# Minibinder variants against UDP-GlcNAc:betaGal beta-1,3-N-acetylglucosaminyltransferase-like protein 1

The target is UDP-GlcNAc:betaGal beta-1,3-N-acetylglucosaminyltransferase-like protein 1.

Target sequence: TTIWTHRVRFLEERVLPHWAAFTIWNAGRQGRRLYRSLMAGTRRKVVAFCDVDENKIRKGFYCHEDSQERPKPRVPILHFRAARPPFVICVKLDLTGGAFEDNLRSLHLQEGRDFLHFS

Starting minibinder: MSEAERRHRARLAAARINFKAAVKMLKSGEFDEQTARPILNFFASLGLDGLPLLEALRRAVERDDSPDGRAIRALTDRLIARVRQ

Predicted complex (target, then binder):
Amino acid sequence: TTIWTHRVRFLEERVLPHWAAFTIWNAGRQGRRLYRSLMAGTRRKVVAFCDVDENKIRKGFYCHEDSQERPKPRVPILHFRAARPPFVICVKLDLTGGAFEDNLRSLHLQEGRDFLHFS
Amino acid sequence: MSEAERRHRARLAAARINFKAAVKMLKSGEFDEQTARPILNFFASLGLDGLPLLEALRRAVERDDSPDGRAIRALTDRLIARVRQ
């Protein structure tokens, strides 16, 4: 069992039961990894990914290709300003140069209620 | 320009990005009700400035008689009506 697995289970046990739906912030590799690591019931709560990267947004959705569901689940990818809280943040803070923090601050959200960091 | 106006302009720019994504999904046959819903709700949240985007997507699915096409039209019609009130 990895540190990642323990962190995902903690998220699922302690935070996500309180949220009926949520958005994963980071439509890249880390956000998609989180999504795939969730139990099936929790994955159904993921209503979107969001990002700032227009190339990721332009894809329109992420398809969970390994799912046995048919049709395979598709999760829309939105610009972060189009997405709704609550957010699970999958952004490594030390790699953004402050841009992520500025973007999050611009939404005027309350930590704990509207978002949490899973970095 | 006020902070509120700045935020609204930023949201309009984001809306254009999501609109391009929606058009791409329409052309590839991948614009289902689940992917459309948050985009359409976002356009409606822009008020009258979102109306041209809603109307463009409504026209794009006018002839789509699939279950997703019907659901998208129904949602879009409700949102257009709400915005016009």
């Amino acid at each position: 069992t990895t540190i990642w697995t323990h962190r995902v289970r903690f998220l699922e046990e302690r935070v996500l039961p309180h949220w009926a739906a949520f958005t994963i912030w980071n439509a890249g590799r880390q956000g998609r990894r989180l999504y795939r690591s969730l139990m099936a019931g929790t994955r159904r709560k993921v209503v979107a990914f969001c990002d700032v990267d227009e190339n990721k947004i332009r894809k329109g959705f992420y398809c969970h290709e390994d799912s046995q569901e048919r049709p395979k689940p598709r999760v829309p990818i939105l610009h972060f300003r189009a997405a709704r809280p609550p957010f699970v943040i999958c952004v490594k803070l030390d790699l953004t140069g402050g841009a992520f923090e500025d973007n999050l601050r611009s939404l005027h959200l309350q930590e704990g209620r509207d978002f949490l960091h899973f970095s | 320009m006020s902070e509120a106006e700045r935020r609204h302009r930023a949201r309009l720019a984001a809306a254009r990005i999501n609109f391009k994504a929606a058009v791409k999904m329409l052309k590839s046959g991948e614009f289902d009700e689940q992917t459309a819903r948050p985009i359409l709700n976002f356009f409606a949240s822009l008020g009258l400035d979102g109306l041209p985007l809603l109307e463009a997507l409504r026209r794009a699915v006018e002839r789509d008689d699939s279950p997703d096409g019907r659901a998208i039209r129904a949602l879009t019609d409700r949102l257009i009506a709400r915005v016009r009130q």

Structures and outcomes alike are computed, not measured, with each substitution's effect inferred from how the predicted interface scores.

## The binder's two contact helices

Trial 1 makes F42M in helix 2 and scores far below the starting design, which remains the incumbent. The binder's Phe42 rests against target Arg81 and Ala82, whereas with methionine the binder cannot be placed reliably. Both side chains are hydrophobic, so in this background the interface may depend on the ring's breadth and rigidity.

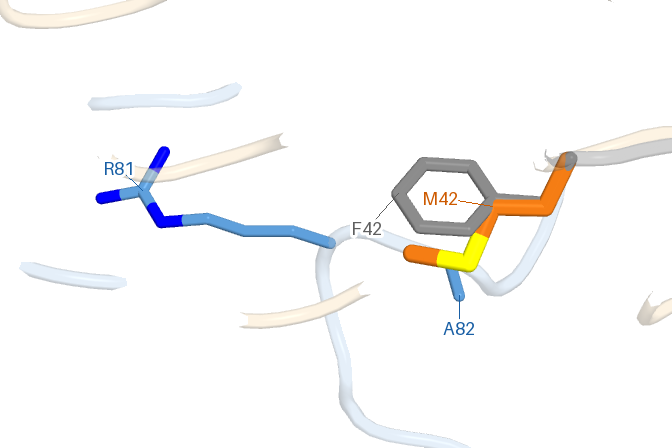
F42M laid onto the earlier pose, with the old side chain gray, the new one orange, and target Arg81 and Ala82 blue. In every panel, a dashed line is a polar contact in that particular model; the text follows the consensus of the predictions, so the two can differ.

In trial 2, I17D in helix 1 scores far below the incumbent. The binder's Ile17 lies against Glu54 and Ile57 on a target helix, and the aspartate variant has no dependable pose. A carboxylate here would probably repel Glu54 while offering Ile57 little nonpolar surface.

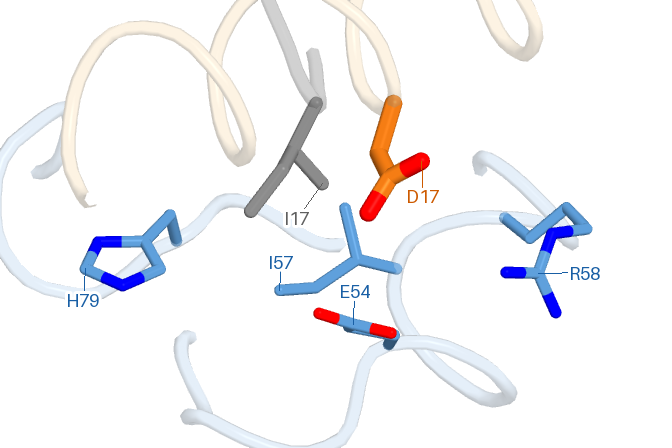
I17D with target Glu54, Ile57, Arg58 and His79.

Trial 3 puts T35V into helix 2, and the variant scores above the incumbent. The binder's Thr35 only grazes target Phe61, Arg74 and Pro76; valine settles against Arg74, although binder Pro38 loses touch with target Leu78. Exchanging a hydroxyl for a methyl keeps the branched shape and plausibly suits the aliphatic stem of the arginine. Val35 is carried forward.

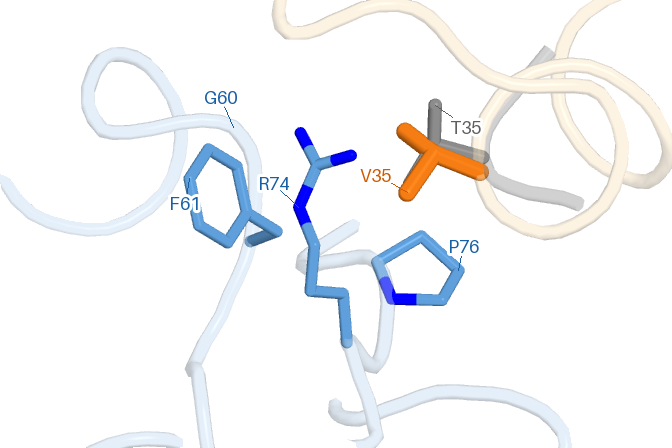
T35V among target Gly60, Phe61, Arg74 and Pro76.

With N18V in helix 1, trial 4 scores far below the new incumbent. The binder's Asn18 touches target Leu78 and hydrogen-bonds to the backbone of His79, in a target strand. Valine has no side-chain donor or acceptor to offer that backbone, which may be why the binder's placement becomes uncertain.

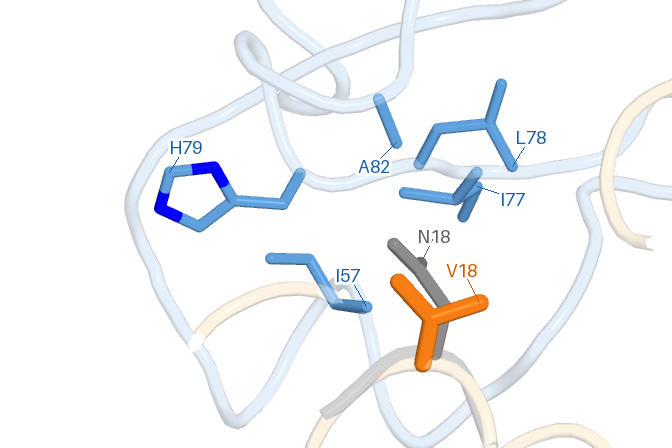
N18V laid onto the earlier pose, near target Ile77, Leu78 and His79.

Trial 5, I17K, scores far below the incumbent. The lysine forms a salt bridge with target Glu54 and reaches His79, but gives up the isoleucine's contact with target Ile57. Elsewhere, binder Asn18 gains a hydrogen bond to the target's Ile77 backbone, and binder Ala21 comes away from target Arg58. The new polar interactions apparently do not repay the lost packing.

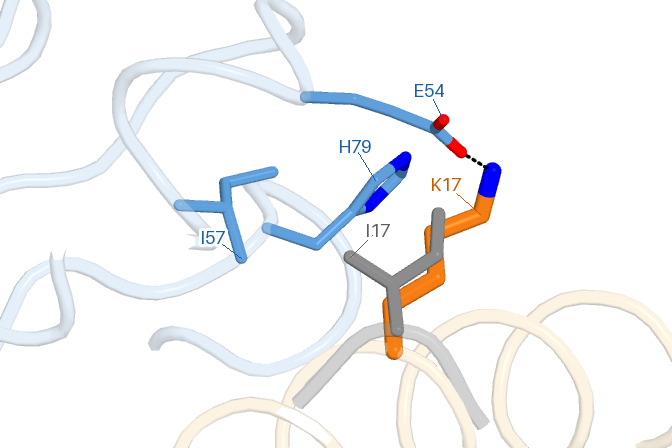
I17K with target Glu54, Ile57 and His79.

R7W, early in helix 1, scores below the incumbent in trial 6. The binder's Arg7 just brushes target His108, while tryptophan lies against target Arg81 and Leu107, and binder Asn18 again picks up the target's Ile77 backbone. These added contacts do not explain the drop.

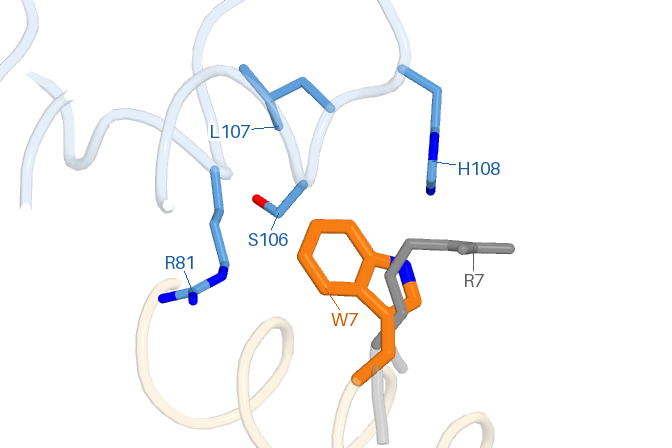
R7W beside target Arg81, Ser106, Leu107 and His108.

## Around the target's His79 strand and neighboring helices

Trial 7 combines A14Y and N18Y in helix 1, and the pair scores far below the incumbent. The binder's Ala14 sits against target His79, whose backbone also holds binder Asn18, a helical turn away. With the tyrosines, no reliable complex is predicted. Crowding and loss of the hydrogen bond are both plausible, but their shares cannot be separated.

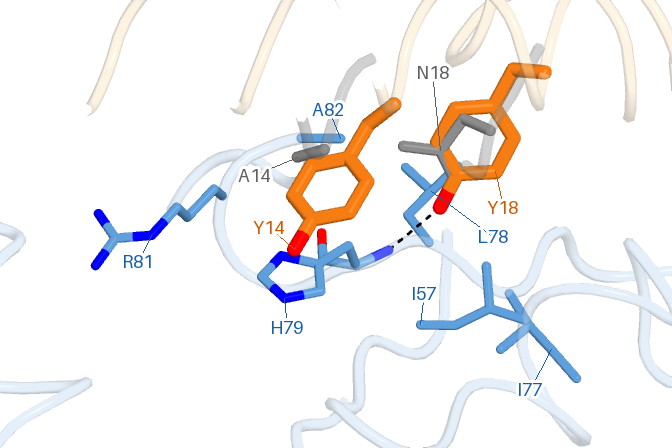
A14Y and N18Y near target Leu78, His79, Arg81 and Ala82.

In trial 8, F42R scores far below the incumbent. Where the phenylalanine leans on target Arg81 and Ala82, the arginine finds no lasting partner, and the binder shifts. A positive charge is probably a poor replacement for a nonpolar ring beside the target's own arginine.

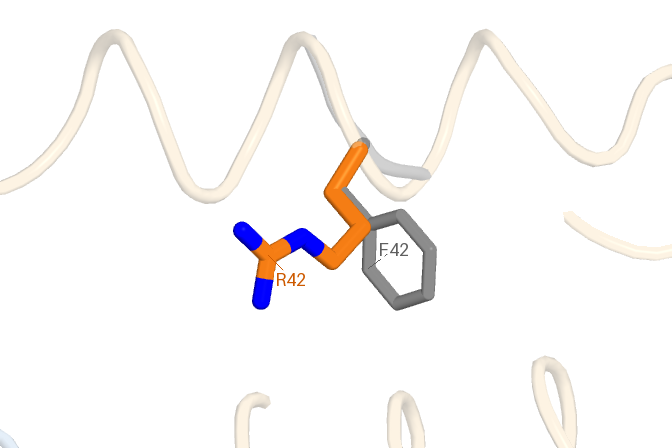
F42R, with the old binder laid onto the new pose and no target residue near enough to draw.

Trial 9 makes I17D, now alongside Val35, and scores far below the incumbent. The isoleucine's packing against target Glu54 and Ile57 again gives way to an uncertain pose. The valine on helix 2 evidently cannot offset an acid at this position.

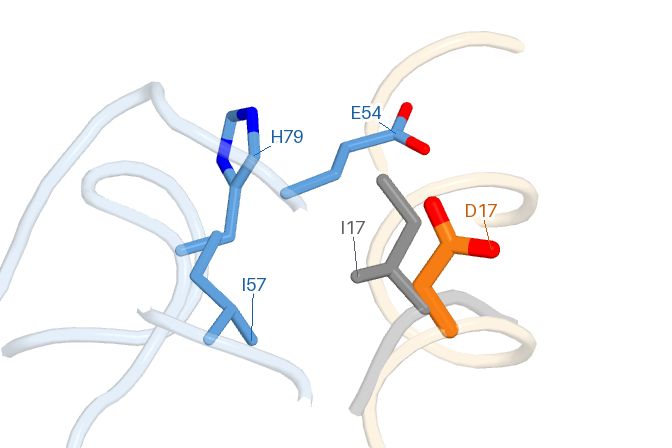
I17D laid onto the earlier pose, with target Glu54, Ile57 and His79.

The substitution in trial 10 is A21W, farther along helix 1, and it scores far below the incumbent. The alanine's methyl group meets target Arg58; the tryptophan variant cannot be positioned with confidence. When an alanine already reaches the target, there is likely little room for an indole.

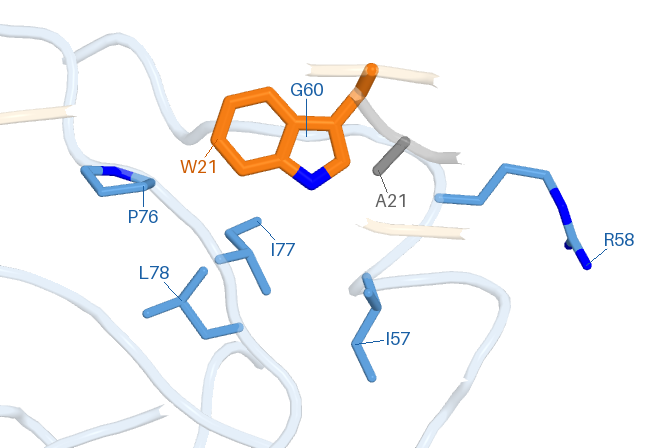
A21W near target Ile57, Arg58, Gly60 and Ile77.

Trial 11 tries F42K, which scores below the incumbent. The ring's contacts with target Arg81 and Ala82 disappear, the lysine makes no consistent contact, and the binder adopts a different pose. As with arginine, positive charge seems unsuitable here, though the contacts do not say why lysine costs less.

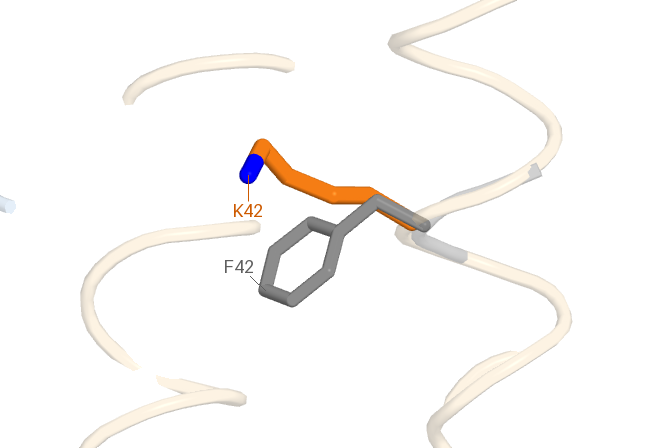
F42K, with the old binder laid onto the new pose and no target residue within drawing range.

Trial 12 pairs A10Q in helix 1 with F42M in helix 2 and scores far above the incumbent. The binder's Gln10 lies against target Arg81, as the alanine does, while binder Met42 keeps the ring's contact with target Ala82 but not with Arg81. Binder Ala14 now also reaches target Arg81 and Ala82, and binder Asn18 adds a hydrogen bond to the target's Ile77 backbone.

A longer side chain at position 10 and a more flexible one at 42 may together let helix 1 seat more closely. F42M alone does poorly in trial 1, but that background also lacks Val35, and A10Q is never tested alone, so neither substitution can take the credit. Both are carried forward.

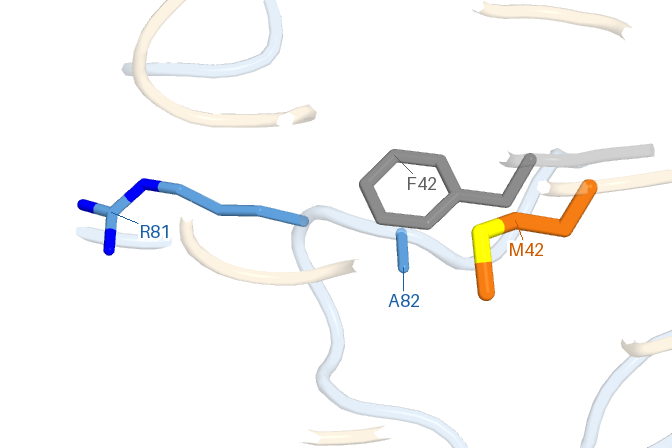
F42M with target Arg81 and Ala82.

A14E, in trial 13, scores far below this incumbent. The binder's Ala14 is now tucked among target His79, Arg81 and Ala82, and glutamate leaves the complex without a trustworthy pose. Although an acid might in principle pair with Arg81, the space seems too tight for a longer, charged side chain.

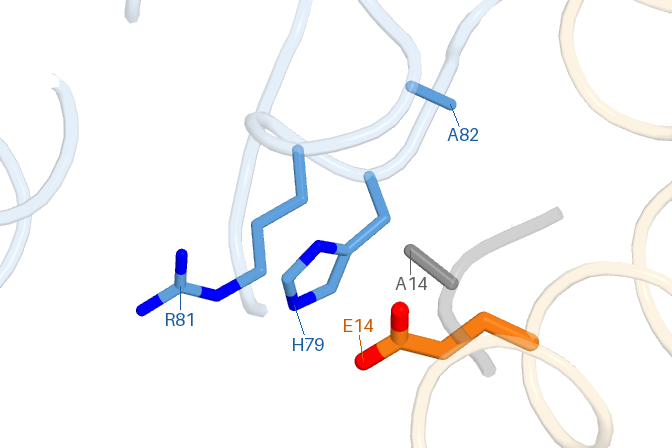
A14E among target His79, Arg81 and Ala82.

Trial 14 brings A14W and A21Q together, scoring far below the incumbent. The binder's Ala14 touches target His79, Arg81 and Ala82, and its Ala21 touches target Arg58; with both enlarged, no convincing arrangement emerges. Either could be responsible, since each position also rejects a larger residue when changed alone.

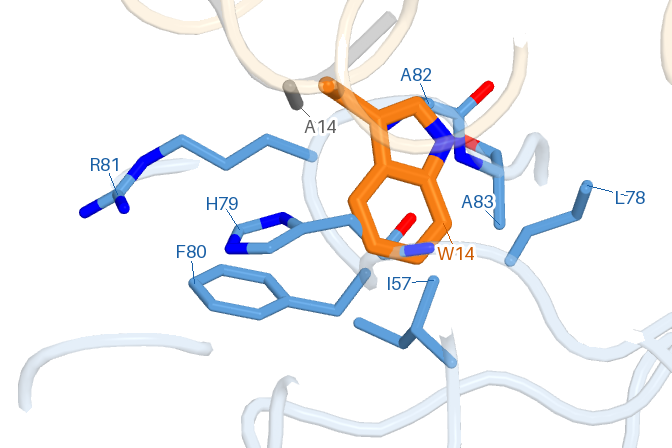
A14W laid onto the earlier pose, near target His79, Phe80, Arg81 and Ala82.

## The target's Arg84 loop and the binder's helix 1 face

In trial 15, S45D in helix 2 scores above the incumbent. The serine only skims Arg84, in a target loop, whereas aspartate forms a salt bridge with it. Binder Asn41 also comes against Arg84 and binder Met42 reaches target Leu78, while binder Ala14 lets go of target Ala82. The charge pair probably helps anchor this part of helix 2, and it replaces a residue that has little packing to lose. Asp45 is carried forward.

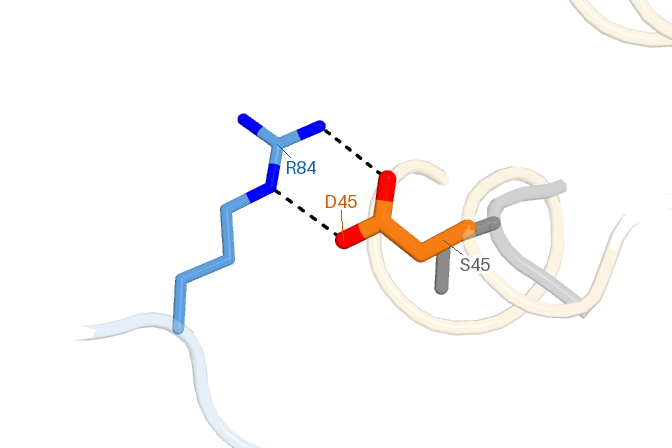
S45D beside target Arg84.

Trial 16, I17T, scores about level with the incumbent, so Ile17 stays. Threonine keeps the contact with target Ile57 but not with Glu54, and binder Val35 loses a contact it has by now with target Phe61. Set beside aspartate and lysine, this suggests that an uncharged, branched side chain touching Ile57 is enough.

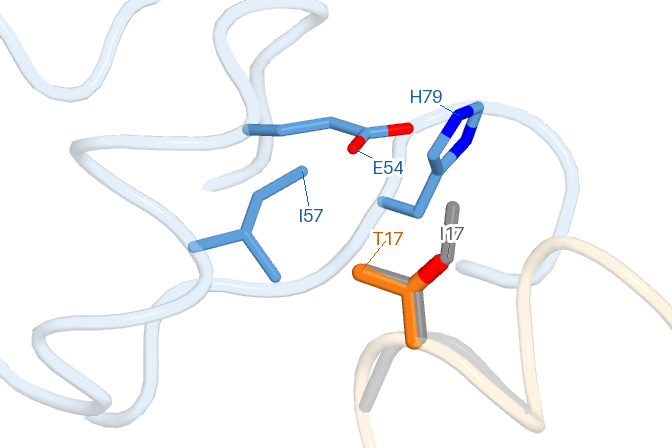
I17T with target Glu54, Ile57 and His79.

With A15M in helix 1, trial 17 scores far below the incumbent. The binder's Ala15 scarcely reaches target Ala82, and methionine makes full contact there. Over on helix 2, however, binder Val35 parts from target Phe61 and binder Asn41 from target Arg84. The extra bulk may nudge the binder, buying a local contact at the other helix's expense.

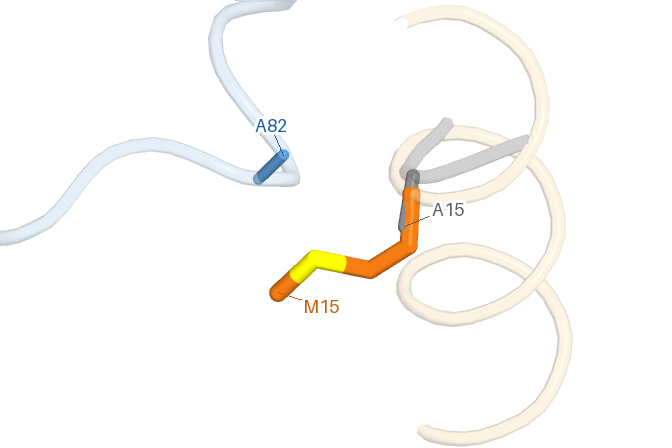
A15M beside target Ala82.

## The whole interface

The best design overall is that of trial 15, which carries A10Q, T35V, F42M and S45D. It scores far above the start, and its interface is predicted with confidence.

Final minibinder: MSEAERRHRQRLAAARINFKAAVKMLKSGEFDEQVARPILNMFADLGLDGLPLLEALRRAVERDDSPDGRAIRALTDRLIARVRQ

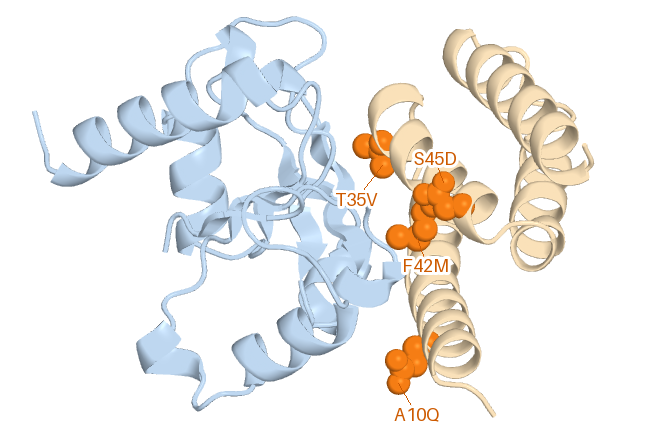
The whole final complex, with the target pale blue, the binder pale orange and the side chains that differ from the start as orange spheres.

The predictions favor a binder that lays two helices over the target strand from Pro76 to His79. On helix 1, they prefer asparagine at position 18, where it hydrogen-bonds to the backbone of target Ile77 and His79, and small alanines at 14 and 21. Position 17 suits an uncharged, branched residue against target Ile57, either isoleucine or threonine. Alanine is preferred to methionine at 15, and arginine to tryptophan at 7, where it ends up hydrogen-bonded to target His108.

On helix 2, the predictions favor valine at 35 against target Phe61 and Arg74, aspartate at 45 opposite target Arg84, and a nonpolar residue at 42 beside target Ala82. Methionine is favored there only in designs that also carry Gln10 and Val35. Binder Met25, Glu30, Asp32, Gln34, Pro38, Ile39 and Asn41 also meet the target, but their preferences are untested.

The changes to avoid, on these predictions, are bulk at binder positions 14, 15 and 21, either charge at 17, loss of the amide at 18, and positive charge at 42. A new salt bridge or hydrophobic contact appears to help only when the surrounding packing largely survives it.